Designing a minibinder for a FAS1-like dehydratase domain

The target is a FAS1-like dehydratase domain-containing protein from Thermoleophilia, possibly just one domain of it. Its site combines a strand (M97 to W106), helical surfaces around F41, M71 and W82, and loops near H49 and F63. All structures here are models, and each verdict on binding is a prediction drawn from the modeled interface.

Target sequence: MAASAPRPVHSRRNSLDGGETVEKSWPAVDYEVGREKIREFVEATQERHVIHLDRHAAQKAGFRDLVAPPMFCVVYTHRSLWPAIEDPEVGIDLSKMLHVGQDFRWSEPVCAGDVISTETGLADVQQGGKKSTYTFESRARNDRGDETVHATWTMMVVGG

Starting 64-residue binder: MDFETVSVKLKFVNDFKDFMILGYDPSKLKEELPKARKFFLEPNKEVRKKYEKFIKEIIERAKK

The starting design is the first running best. Swaps are always in the binder, and target residues are marked as such.

Step 1. Q: Is F3->V + N14->L + F54->D predicted to improve on the running best? A: No, it's a large step backward, with no reliable docking. Binder F3 rests on target S107, N14 grazes target L98 and H99, and F54 lies against target P70 and W106. Putting a charge beside those last two rings is a plausible cost.

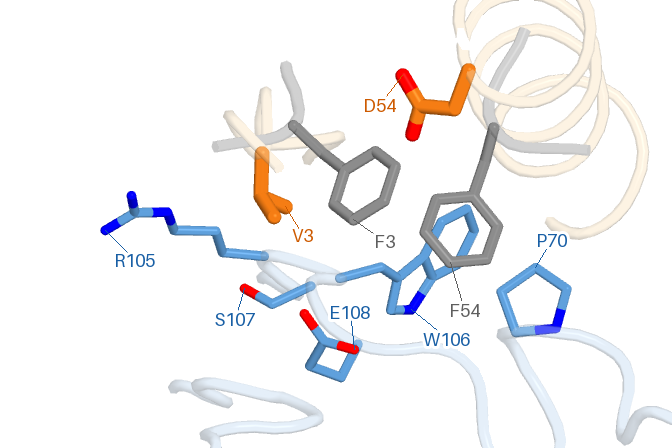
F54->D and F3->V laid onto the earlier pose near target P70, W106 and S107, with old side chains gray, new ones orange and target residues blue. In every panel, a dashed line is a polar contact in that particular model; the text goes by what most predictions agree on, which may be fewer bonds.

Step 2. Q: Would F12->L + D25->S + A36->L count as affinity-maturing? A: No, predicted affinity erodes, and the pose is uncertain. Serine removes a like charge near target E40, but leucine replaces the ring that sits on target H99. Binder A36 has no steady contact to lose.

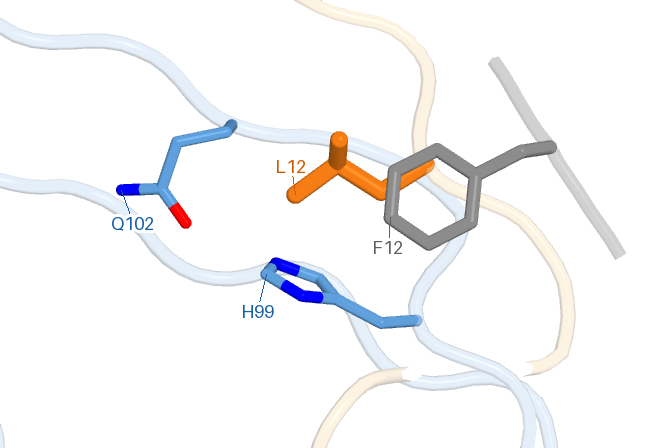
F12->L beside target H99 and Q102.

Step 3. Q: What happens to predicted binding with N14->I + P43->L? A: It goes up, and this becomes the running best. Where asparagine only grazed, binder I14 lies against target H99 and forms a backbone hydrogen bond with it. Isoleucine favors extended backbones, which may help pairing with the target strand. Binder L43 newly brushes target M71, and K9 gains a salt bridge to target D103. Neither swap is tested alone.

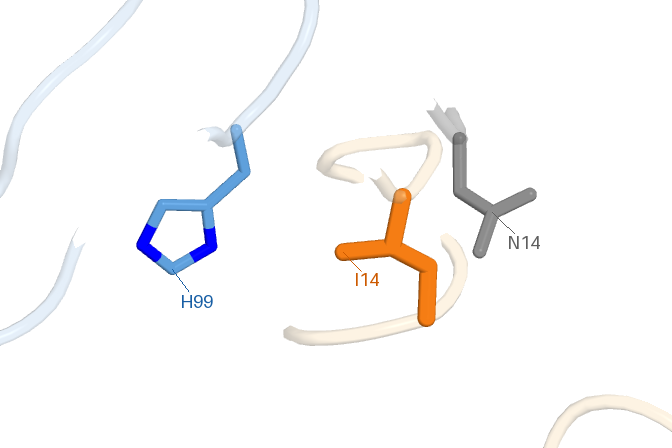
N14->I beside target H99.

Step 4. Q: Is F16->W + L43->E a predicted improvement? A: No, it's a step backward. Binder F16 nestles among target L81, W82, I85, M97, H99 and M155. Tryptophan gives up L81, H99 and M155 but reaches target L94, hydrogen-bonding to its backbone. Binder E43 loses the light touch on target M71. The larger double ring may fit less well, though either swap could be responsible.

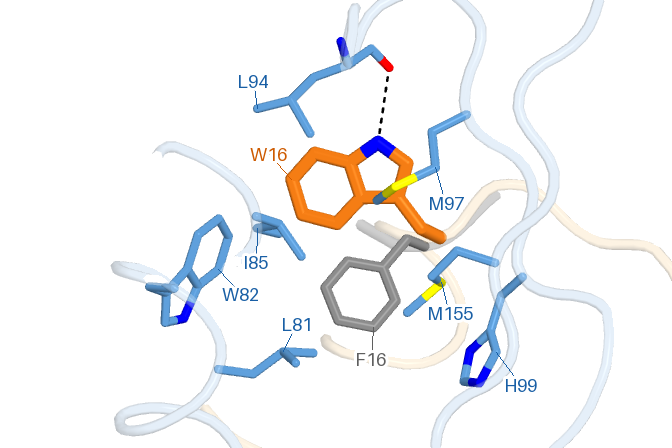
F16->W among target L81, W82, I85, L94 and M97.

Step 5. Q: Would K9->Y + L10->F + I55->Q mature affinity? A: No, predicted affinity erodes sharply, and no dependable pose emerges. Tyrosine cannot keep binder K9's salt bridge to target D103, and phenylalanine may crowd the strand where L10 pairs with target Q102. Binder I55, against target H49 and I51, also turns polar.

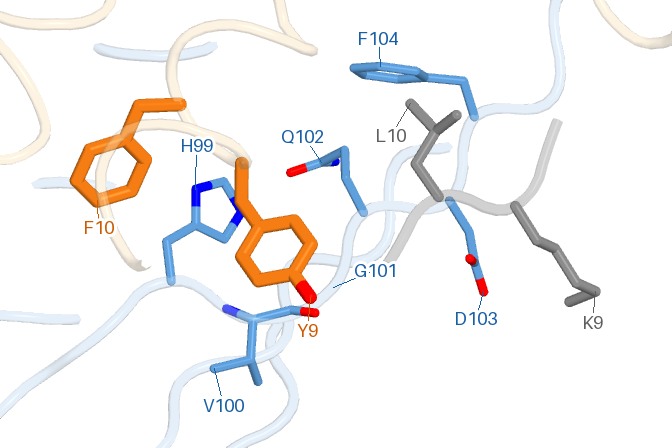
L10->F and K9->Y laid onto the earlier pose along target Q102, D103 and F104.

Step 6. Q: What happens to binding with V13->I + L43->K + I59->K? A: It likely drops a long way, and the model cannot place the binder reliably. Binder V13 touches target L98, L43 brushes target M71, and I59 covers target A61 and F63. Two lysines facing nonpolar surfaces seem likelier culprits than the conservative isoleucine.

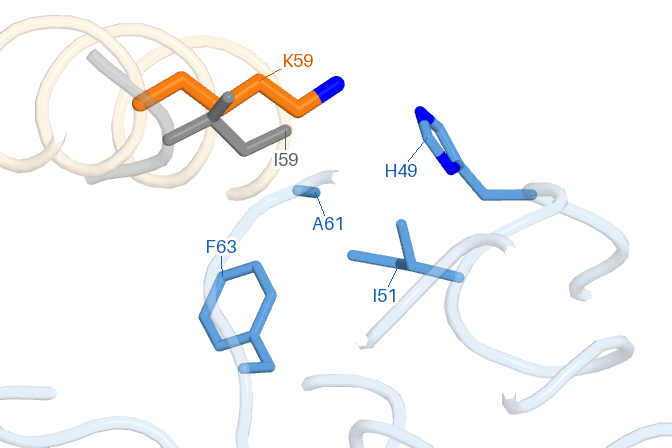
I59->K near target A61 and F63.

Step 7. Q: Is F12->Y + F54->T + K63->F a predicted improvement? A: No, it's a large step backward. Binder F12 contacts target H99, V100 and Q102, with a backbone hydrogen bond to V100; tyrosine merely grazes H99. Threonine loses F54's light contact with target W106 and S107. The new phenylalanine reaches target A57 and K60, but binder I14, I58 and I59 all shed contacts, suggesting a loosened interface.

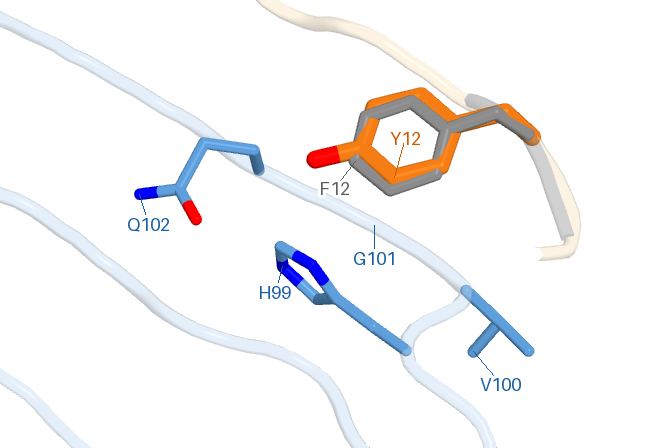
F12->Y beside target H99, V100 and Q102.

Step 8. Q: Would F12->Y + M20->I mature affinity? A: No, predicted affinity erodes. Here tyrosine keeps the backbone bond to target V100 and contact with H99 and Q102, losing only the packing on V100. At binder position 20, the shorter isoleucine keeps target H78 and W82 but misses V74. Both small losses may contribute.

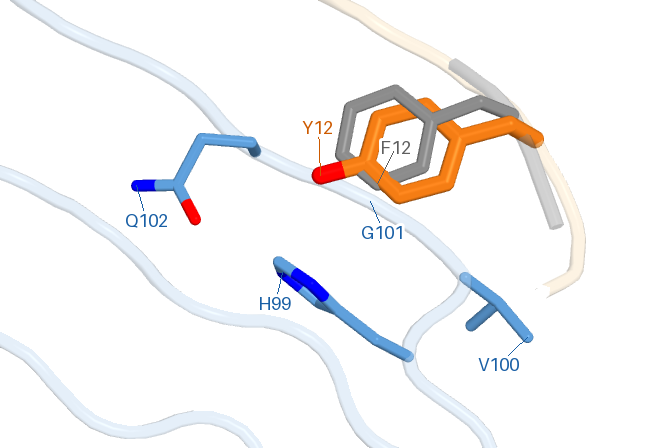
F12->Y along target H99 to Q102.

Step 9. Q: What happens to binding with Y24->H + P26->I + F54->D? A: It likely falls steeply, with no trustworthy pose. Binder Y24 has a backbone hydrogen bond involving target K37, and P26 rests on target F41. Losing proline may reshape the start of the second helix, while aspartate again lands near target W106.

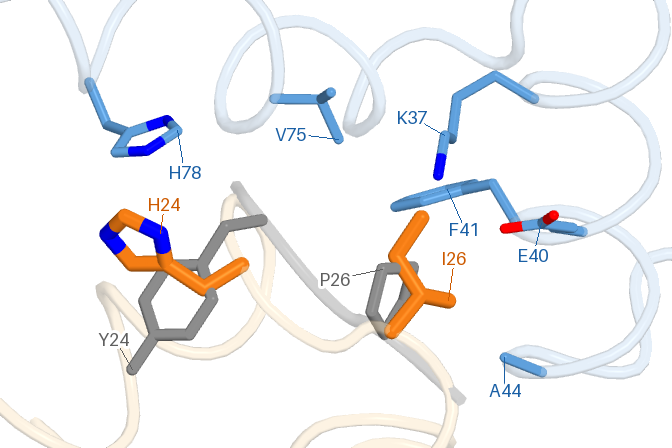
P26->I and Y24->H near target K37, E40, F41 and H78.

Step 10. Q: Is F16->Y + L41->I + V47->I a predicted improvement? A: Yes, a large one, and it becomes the running best. Binder I47 keeps valine's contacts with target P70, M71 and W106 and adds F104, suggesting the extra carbon fills nonpolar space. Binder I41 stays on target T45 and Q46. Tyrosine at 16 trades target L81, H99 and M155 for L94, retaining W82, I85 and M97. Tryptophan touched the same residues in step 4, so that shift alone doesn't explain the gain. Binder R37 also gains a hydrogen bond to the backbone of target E43.

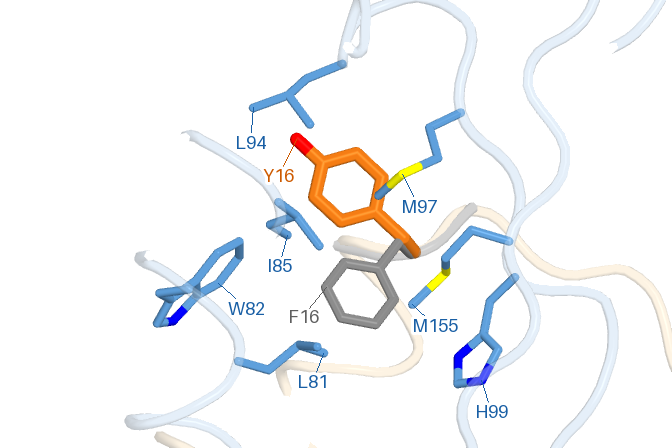
F16->Y among target W82, I85, L94 and M97.

Step 11. Q: Would V6->M + R48->Q mature affinity? A: No, predicted affinity erodes sharply. Methionine keeps the backbone pairing with target W106 and adds contact with P70. Glutamine, however, only brushes target E47, where arginine made a salt bridge, and binder R37 loses its hydrogen bonds to the backbone of target E43 and A44. These polar losses may outweigh the added packing.

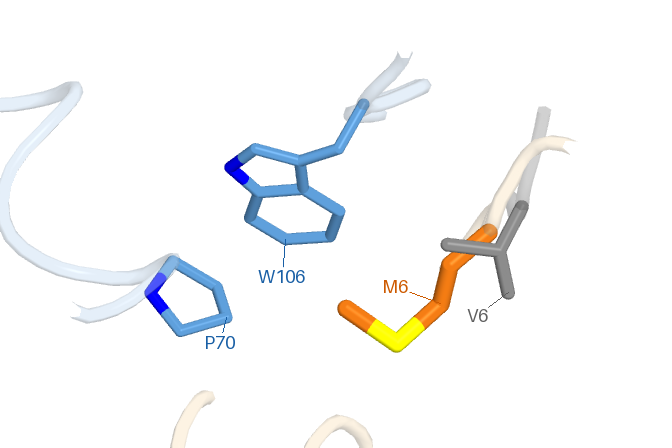
V6->M beside target P70 and W106.

Step 12. Q: What happens to binding with K9->N + I55->Q + A62->L? A: It likely goes up, and this becomes the running best. Asparagine replaces the salt bridge to target D103 with a hydrogen bond. Isoleucine only leaned on target H49, whereas binder Q55 hydrogen-bonds to H49 and H52 and touches target I51. Leucine offers more nonpolar surface to target G62 and F63, alanine's partners too. Credit cannot be divided, but glutamine's presence here suggests step 5 suffered from its other swaps.

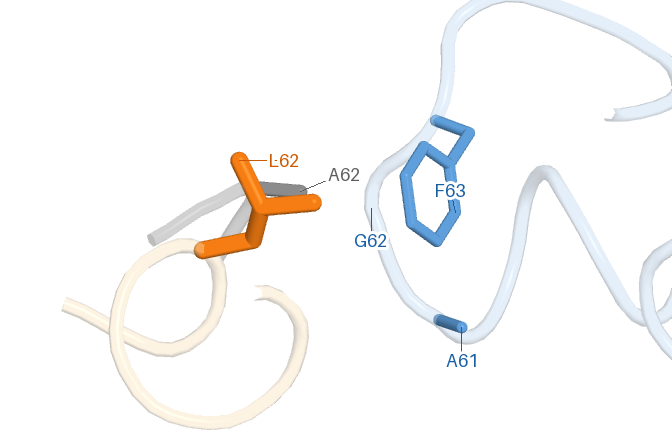
A62->L beside target A61, G62 and F63.

Step 13. Q: Is Y16->R + Y51->E a predicted improvement? A: No, it's a large step backward, without a settled pose. Binder Y16 occupies the patch at target W82, I85, L94 and M97, and Y51 lies on target P70 and W106. Charged groups are costly to bury and probably suit such surfaces poorly.

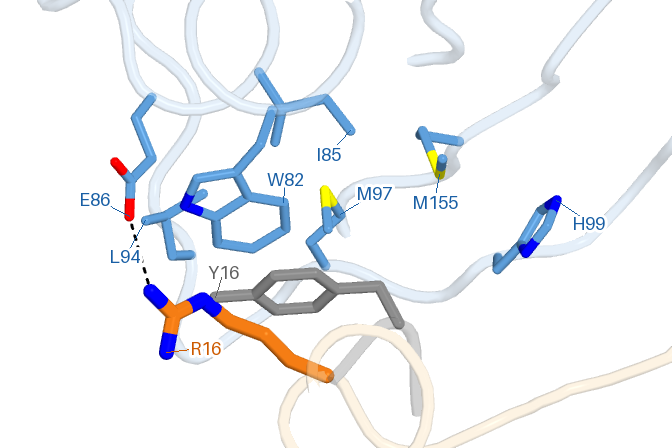
Y16->R among target W82, I85, L94 and M97.

Step 14. Q: Would M20->E + D25->N + Q55->L mature affinity? A: No, predicted affinity erodes sharply. Glutamate abandons methionine's contacts with target L81 and W82, and binder Y16 comes off W82 and I85. Leucine touches target H49 and I51 but cannot make glutamine's hydrogen bonds. Removing the like charge near target E40 apparently doesn't compensate.

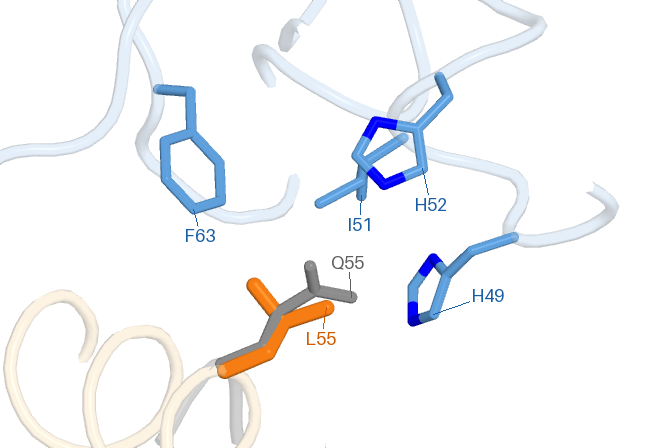
Q55->L near target H49, I51 and H52.

Step 15. Q: What happens to binding with N9->K + Y24->V + R48->D? A: It likely drops a long way, and the docking is unreliable. Binder R48 forms a salt bridge with target E47 and a hydrogen bond with H52; aspartate would probably repel E47. Lysine at 9 was tolerated earlier beside target D103, and binder Y24 only skims target K37 and H78, making the charge reversal the leading suspect.

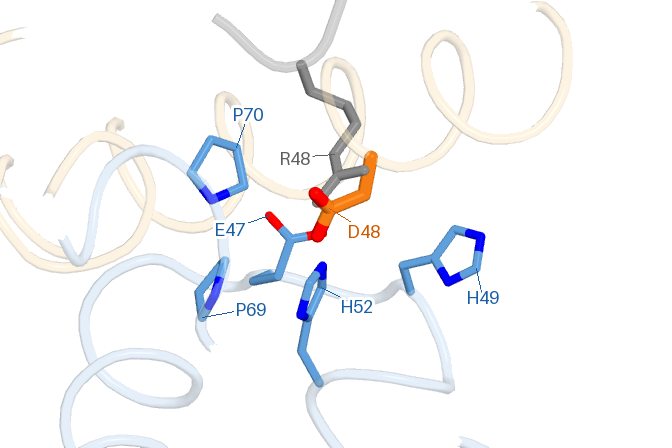
R48->D laid onto the earlier pose near target E47, H49 and H52.

Step 16. Q: Is V8->M + L10->S a predicted improvement? A: No, it's a large step backward, with no convincing pose. Binder V8 and L10 pair through their backbones with target F104 and Q102, and together their side chains cover Q102, F104 and W106. Methionine favors strands less than valine, and serine offers little nonpolar surface, so the pairing may lose support.

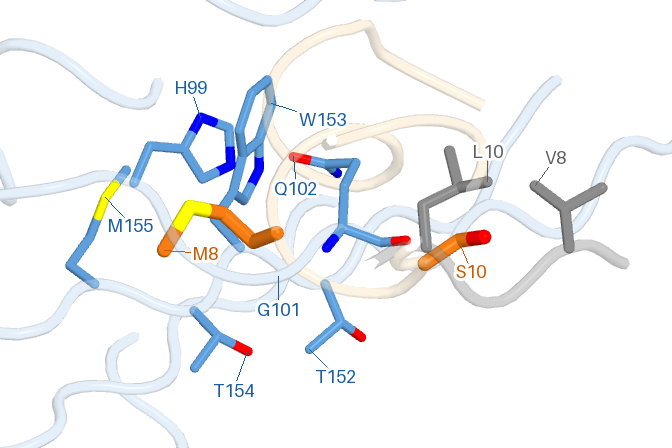
L10->S and V8->M laid onto the earlier pose near target H99, Q102 and W153.

Step 17. Q: Would N9->K + F19->V + R48->D mature affinity? A: No, predicted affinity erodes sharply, leaving the pose uncertain. Lysine returns beside target D103, and aspartate again faces target E47. Valine is also probably too short to bridge target V74, H99 and W153 as binder F19 does.

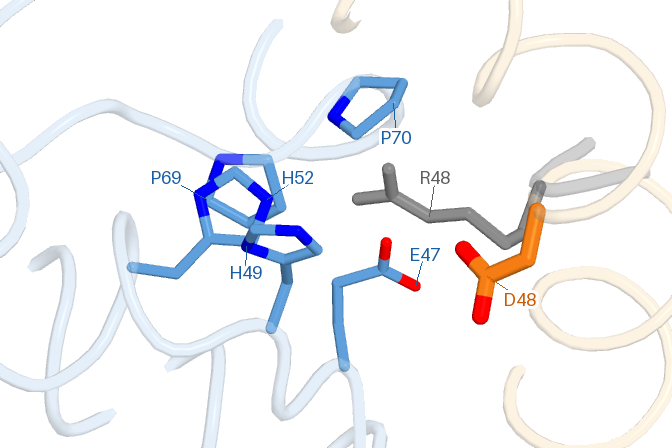
R48->D beside target E47 and H52.

Step 18. Q: What happens to binding with F19->L + L22->F + Q55->K? A: It likely falls steeply, with no dependable placement. Leucine removes the ring beside target H99 and W153, while phenylalanine may overfill binder L22's space among target F41, M71 and V74. Lysine may not reproduce glutamine's bonds to target H49 and H52.

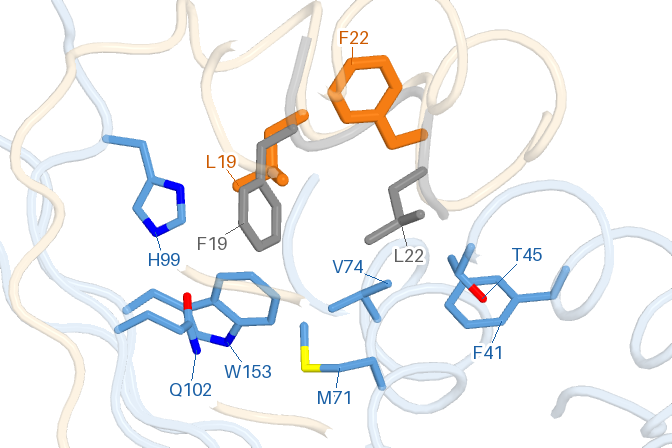
L22->F and F19->L among target F41, M71, V74, H99 and W153.

Step 19. Q: Is L10->I + F40->K + E52->Q a predicted improvement? A: No, it's a large step backward, again without reliable docking. Lysine replaces a ring resting on target M71, perhaps the main cost. Isoleucine alters the shape facing target Q102 and F104, while binder E52 only brushes target H49.

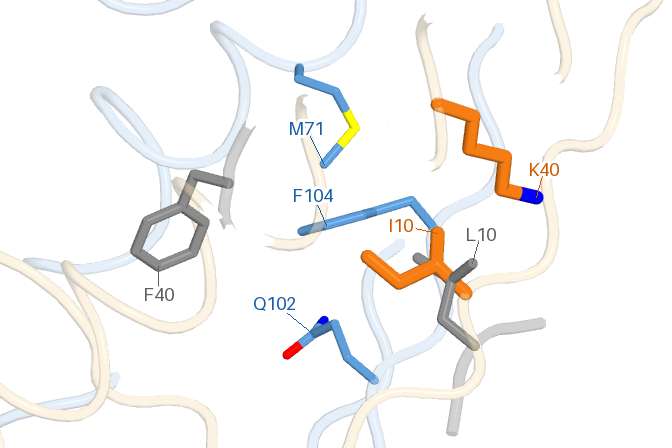
L10->I and F40->K near target M71, Q102 and F104.

The overall best is the step 12 design, which carries the swaps from steps 3, 10 and 12. It is predicted to bind far better than the start, with a confidently modeled interface.

Final sequence: MDFETVSVNLKFVIDYKDFMILGYDPSKLKEELPKARKFFIELNKEIRKKYEKFQKEIIERLKK

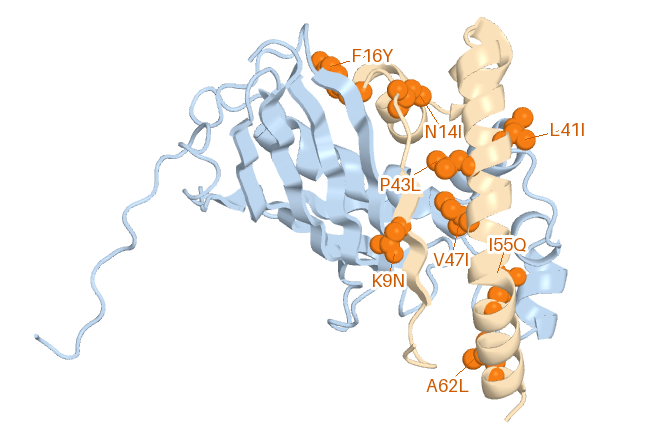
The final complex, with the target pale blue, the binder pale orange and side chains that differ from the start as orange spheres.

What does this target want? Since the swaps come in groups, individual preferences are inferences. The predictions favor a binder strand whose backbone pairs with target W106, F104, Q102, V100 and H99, through V6, V8, L10, F12 and I14. These side chains are nonpolar, while binder N9 offers a polar partner to target D103.

They also favor nonpolar cover on the neighboring surfaces: binder Y16 and M20 around target W82, F19 by target W153, L22, F40 and I47 around target M71, Y51 and F54 by target W106, and I58, I59 and L62 on target F63. Polar groups belong where they find partners, with binder R48 at target E47, Q55 at target H49 and H52, and R37 at the backbone of target E43 and A44.

The predictions argue against charges on the nonpolar patches, an acid facing target E47, smaller side chains at binder positions 10 and 19, and replacing binder F12, even with tyrosine.